Q: The target is an SCP2 domain-containing protein from Pyrobaculum, possibly just one domain of it: MFKPTQGWASGLCKNLQYEGAEGVFVIRAVNAPLEISKTGVLTLLLEFVGGKCSRALLAEGDQNGDYIIEGNYDVFMKIFEGSLPAFAAFALGKIRLVKGSLSRLADYMPLALAIVEEARRVAGYK

The starting design is an 81-residue minibinder: MEAIEAIIFIYDKALRILERRIRDERERRRLREEIERKFSRLLELLEDGDDGPDSPEFLELFAEIDELLLRMLKVKERQNR

Where do they meet?

A: The binder's helices 1 and 3 cover a largely hydrophobic patch formed by the target's Phe87, Phe90, Ala91, Met109 and Leu113, with its acidic Asp107 and Glu117 nearby. All structures and binding outcomes here are computer predictions, not measurements.

Q: Each round mutates the parent sequence, the best binder so far. What do A6W and F62Y do?

A: Predicted binding is much weaker, and the start remains the parent. The binder's Ala6 sits against the target's Phe90 and Ala91, and its Phe62 against Pro85, Phe87, Ala88 and Ala91. The mutant has no reliable pose. A bulky tryptophan or added hydroxyl may not fit, but either could be responsible.

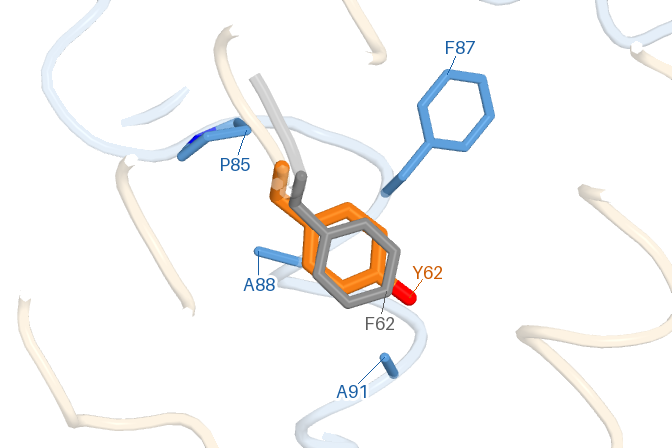
F62Y beside the target's Pro85, Phe87, Ala88 and Ala91, with the old side chain gray, the new one orange and target residues blue. Only one of the repeated predictions is pictured each time, with dashes for its possible hydrogen bonds; some don't hold up in repeat predictions, and the text doesn't count them.

Q: What about A3T and I10L, both in helix 1?

A: Computed binding goes up, and both are carried forward. Where alanine only grazed the target's Ala91, Thr3 rests against it and hydrogen-bonds to its backbone. Leu10 keeps isoleucine's contact with the target's Phe90 and adds Phe87 and Met109, suggesting that its shape suits this hydrophobic surface. The mutations' separate contributions are unknown.

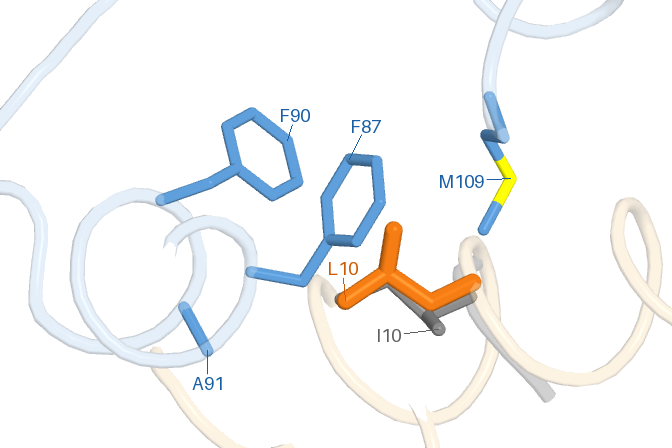
I10L with the target's Phe87, Phe90, Ala91 and Met109.

Q: And F9M, L10V and L73I?

A: Predicted affinity decreases sharply, so the parent stays. Met9 trades the target's Ala106 for Phe90, the shorter Val10 loses Phe90, and Ile73 touches Pro110 instead of Tyr18. All remain hydrophobic, so shape probably matters too.

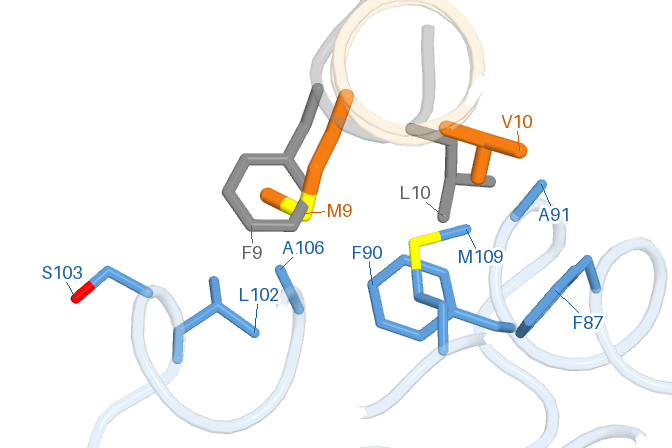
F9M and L10V with the target's Phe87, Phe90, Leu102, Ala106 and Met109.

Q: How do P53T, L73Y and E77R fare?

A: Predicted binding is stronger, and this becomes the parent. On helix 3, Leu73 reached only the target's Tyr18. Tyr73 also lies against Gln17, Pro110, Leu111 and Ala114 and hydrogen-bonds to the Gln17 backbone, plausibly because a ring with a hydroxyl suits this partly polar spot. Arg77 forms a salt bridge with the target's Glu19, where glutamate had no lasting partner. Thr53, in a binder loop, makes less contact with the target's Leu92 than proline did. No single mutation can take the credit.

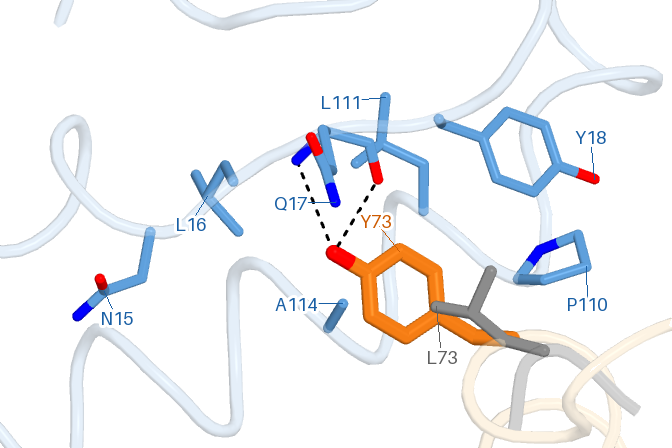
L73Y with the target's Gln17, Tyr18, Pro110, Leu111 and Ala114.

Q: What happens with T3I and K74R?

A: Computed binding holds about level, and neither is kept. Ile3 still touches the target's Ala91 without threonine's hydrogen bond, which suggests that bond is dispensable. Arg74 preserves lysine's salt bridge to the target's Glu117.

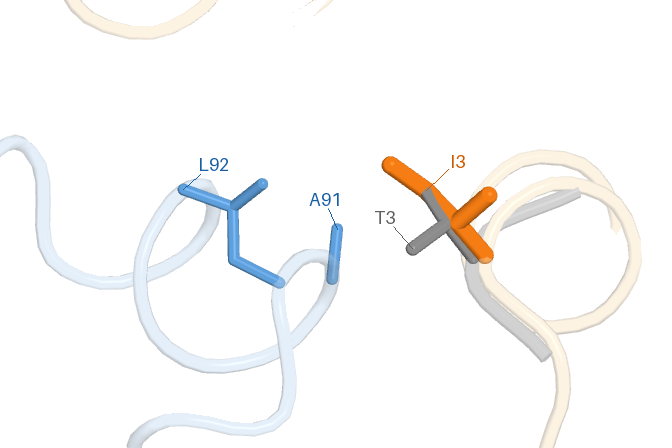
T3I beside the target's Ala91 and Leu92.

Q: And E60D, K74Y and K76I, along helix 3?

A: Predicted affinity increases, making this the new parent. Tyr74 replaces the salt bridge by lying against the target's Glu117 and hydrogen-bonding to it. Ile76 meets the target's Tyr18, which lysine did not engage, while position 60 stays off the target. The added packing may explain the gain, though neither contact is tested alone.

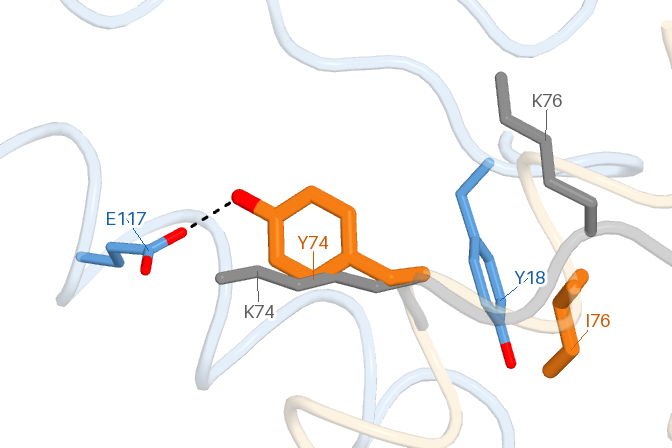
K74Y and K76I with the target's Tyr18 and Glu117.

Q: What comes of F9W, A14M and R77S?

A: There is little change in predicted binding, so the parent stands. Trp9 keeps the target's Leu102 and Ala106 and adds Phe90. Met14, like alanine, only brushes the target's Met109. In this parent, Arg77 touches the target's Gln17 and hydrogen-bonds to the Asn15 backbone; serine gives up nearly all of that. Either these contacts matter little or gains offset losses.

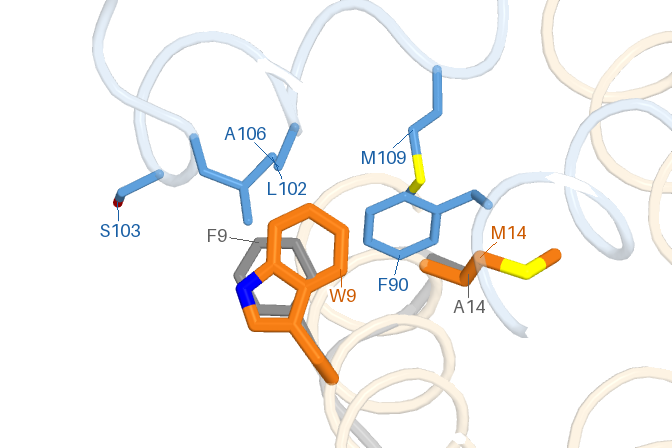
F9W and A14M with the target's Phe90, Leu102, Ala106 and Met109.

Q: What about I7V, E19D and L69A?

A: Predicted affinity is about the same, and none is adopted. Ala69 loses leucine's contact with the target's Met109 but keeps Phe87 and Leu113. Binder position 7 still just skims the target's Ala91, and binder position 19 has no partner either way.

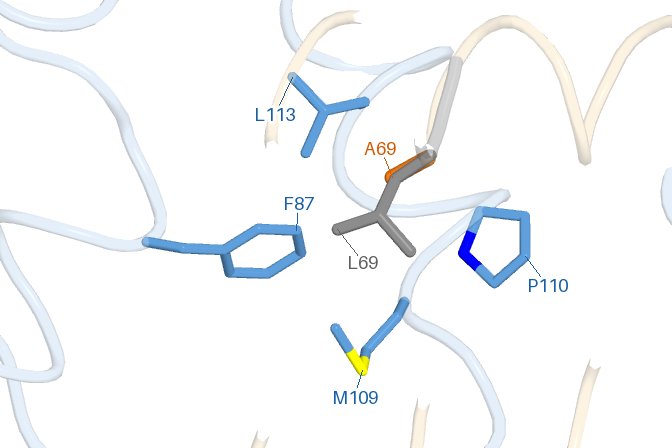
L69A with the target's Phe87, Met109, Pro110 and Leu113.

Q: And D12E, R26G and E47D?

A: Computed binding hardly moves, leaving the parent in place. None of these helix 1 and helix 2 positions holds onto the target, before or after.

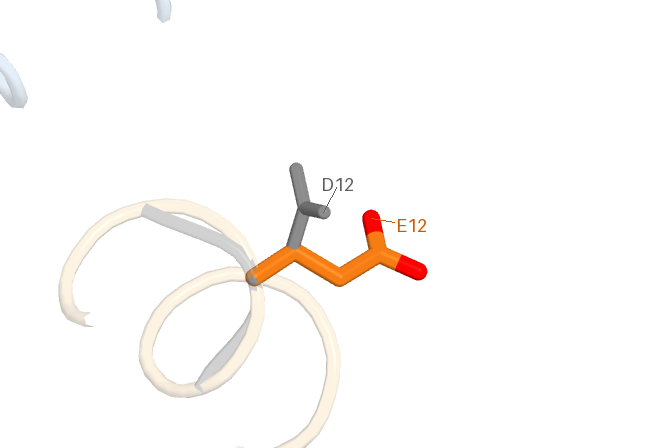
D12E, with no target residue near enough to draw.

Q: Suppose D12E comes with I65V and L69A?

A: Predicted binding is essentially unchanged, as is the parent. Ala69 now retains only the target's Leu113, Val65 newly grazes Phe87, and Glu12 stays out of contact. Leucine's bulk at 69 seems unnecessary.

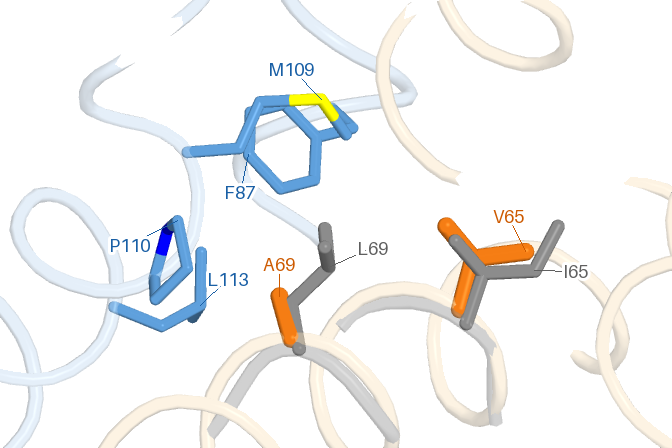
L69A and I65V with the target's Phe87, Met109, Pro110 and Leu113.

Q: How about L10Q and R77K?

A: Computed binding goes down steeply, and both are discarded. Gln10 leaves the target's Phe87 and Phe90 for Leu102 and Ala106, keeping Met109, and the binder's Ala6 loses its contacts. Lys77 makes only glancing contact with the target's Asn15 and Gln17. Since serine was tolerated at 77, the likelier cause is a polar amide on a hydrophobic patch.

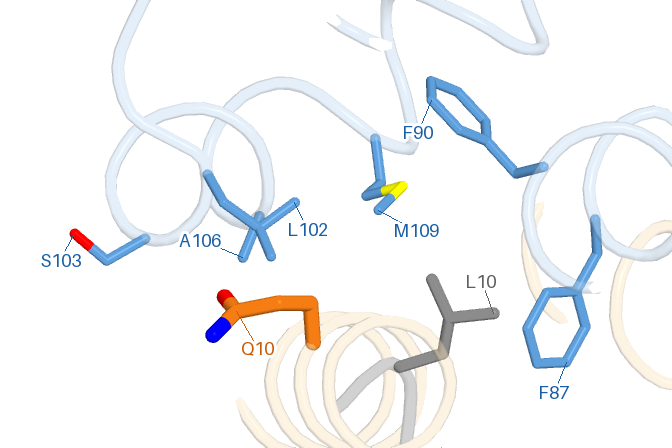
L10Q with the target's Phe87, Phe90, Leu102, Ala106 and Met109.

Q: What do F62L, L70N and R77K do?

A: Predicted affinity decreases, so the parent is retained. Leu62 cannot reach the target's Ala91 as phenylalanine did. Asn70 stays on the target's Glu117 but loses Leu113 and Ala114, while Lys77 keeps arginine's contacts. Reduced hydrophobic coverage is a plausible cause.

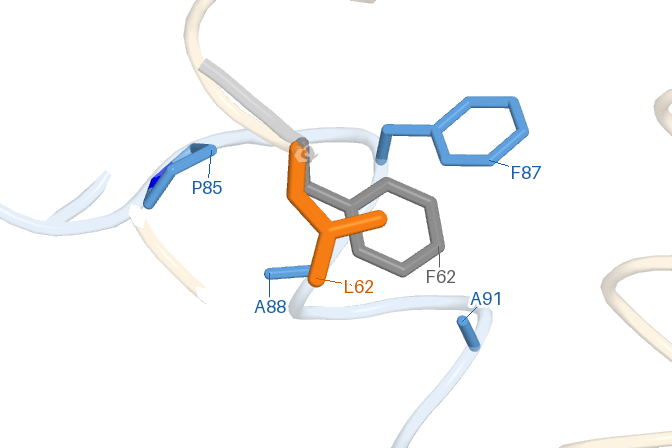
F62L with the target's Pro85, Phe87, Ala88 and Ala91.

Q: And I17N, L70S and Y74A?

A: Predicted binding is far weaker, and the parent stays. The binder's Ile17 lay across the target's Asp107, Met109 and Pro110; asparagine offers only a hydrogen bond to Asp107. Ser70 scarcely reaches the target's Leu113, Ala74 loses Glu117, and the pose shifts. Losing packing on both helices probably outweighs the new bond.

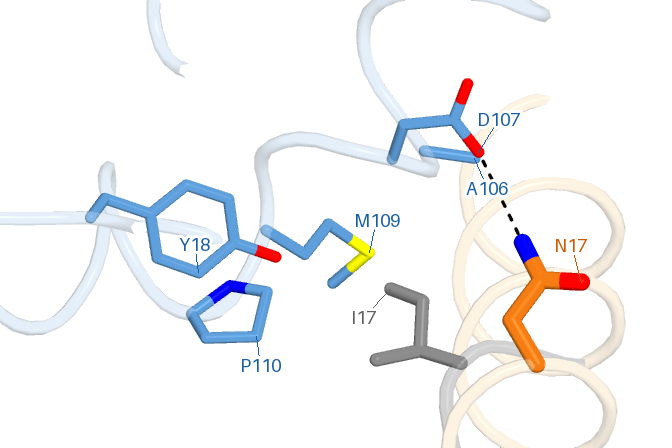
I17N with the target's Asp107, Met109 and Pro110.

Q: What about A14V, D66R and L70R?

A: Predicted affinity decreases greatly, and none is kept. The binder's Asp66 hydrogen-bonds to the backbone of the target's Ala86 and Phe87, likely accepting from their amides, which arginine's side chain cannot do. Arg66 bonds to the target's Gly82 backbone instead. Arg70 loses the target's Ala114 and puts a charge beside Leu113, while Val14 settles against Met109. Either arginine could be the problem.

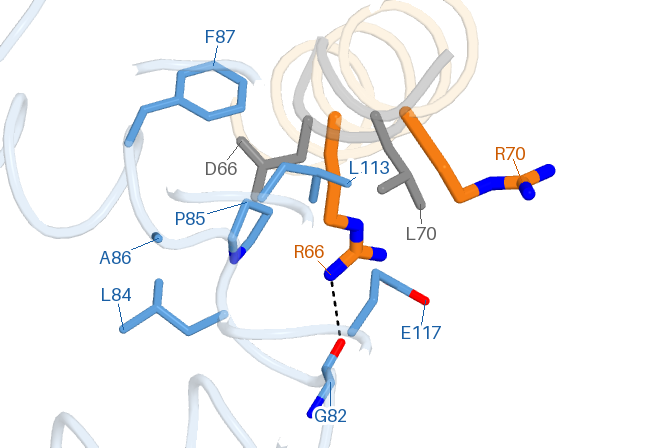
D66R and L70R with the target's Gly82, Ala86, Phe87, Leu113 and Glu117.

Q: How do L10R, I17L and L59V turn out?

A: Computed binding goes down a long way, so the parent remains. Arg10 abandons the target's Phe87, Phe90 and Met109 for Leu102. Leu17 loses all of isoleucine's contacts, and the binder's Thr3 lets go too, though Val59 moves closer to the target's Pro85. A charge at 10 may dislodge helix 1, so Leu17 is not necessarily to blame.

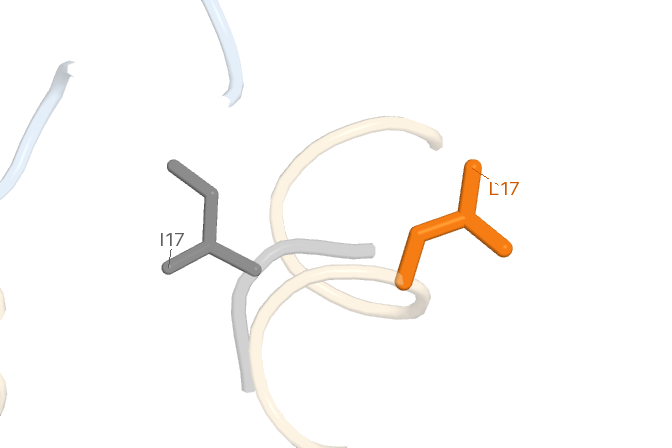
I17L with the old binder laid onto the new pose, and no target residue near enough to draw.

Q: And R16E with E25P?

A: Predicted binding stays much the same, and neither is adopted. Glu16 brings a like charge near the target's Asp107, where arginine had no steady contact, with no evident cost. Position 25, in helix 2, remains off the target.

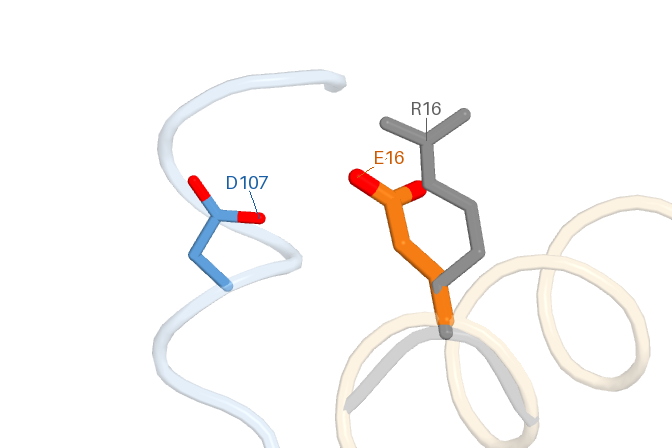
R16E near the target's Asp107.

Q: What about R26G with L69A?

A: Predicted affinity barely changes, and the parent stands. Position 26 touches no target residue, and Ala69 again gives up the target's Met109 while keeping Phe87 and Leu113.

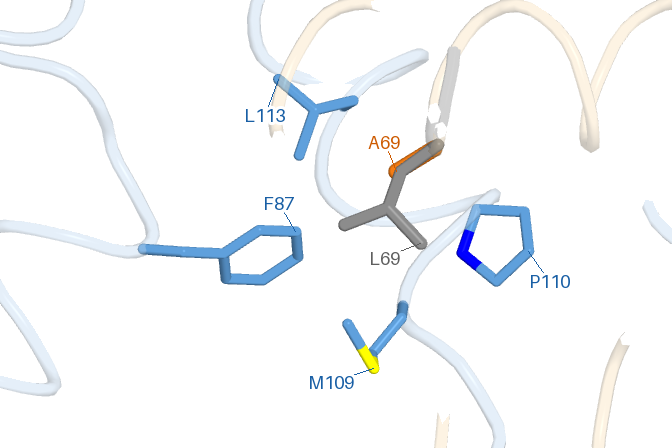
L69A with the target's Phe87, Met109, Pro110 and Leu113.

Q: Which design is best overall?

A: The parent from round six, carrying A3T, I10L, P53T, E60D, L73Y, K74Y, K76I and E77R. Its predicted binding is much stronger than the start's, with a confidently modelled interface.

Its sequence is: METIEAIIFLYDKALRILERRIRDERERRRLREEIERKFSRLLELLEDGDDGTDSPEFLDLFAEIDELLLRMYYVIRRQNR

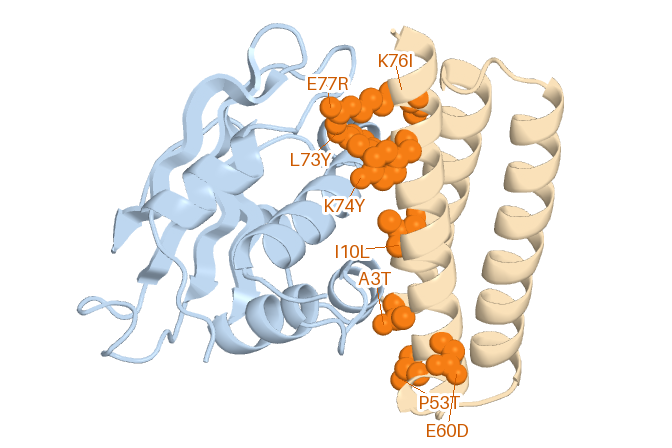
The final complex, with the target pale blue, the binder pale orange and side chains that differ from the start as orange spheres.

Q: What does this target want from a binder?

A: The predictions favor a well-fitted hydrophobic core: binder Leu10 on the target's Phe87, Phe90 and Met109, Ile17 on Met109 and Pro110, Phe62 between Pro85 and Ala91, and Leu70 on Leu113 and Ala114, with a small Ala6 alongside. Around that, they favor Asp66 bonding to the target's backbone, Tyr73 and Ile76 by its Tyr18, and Tyr74 at its Glu117. Binder positions 3, 69 and 77 appear more forgiving, as do those off the interface.

Because the mutations come in groups, the warnings are inferences: avoid polar or charged side chains at binder positions 10 and 70, shortening 10, reversing the charge at 66, and enlarging 6 and 62 together.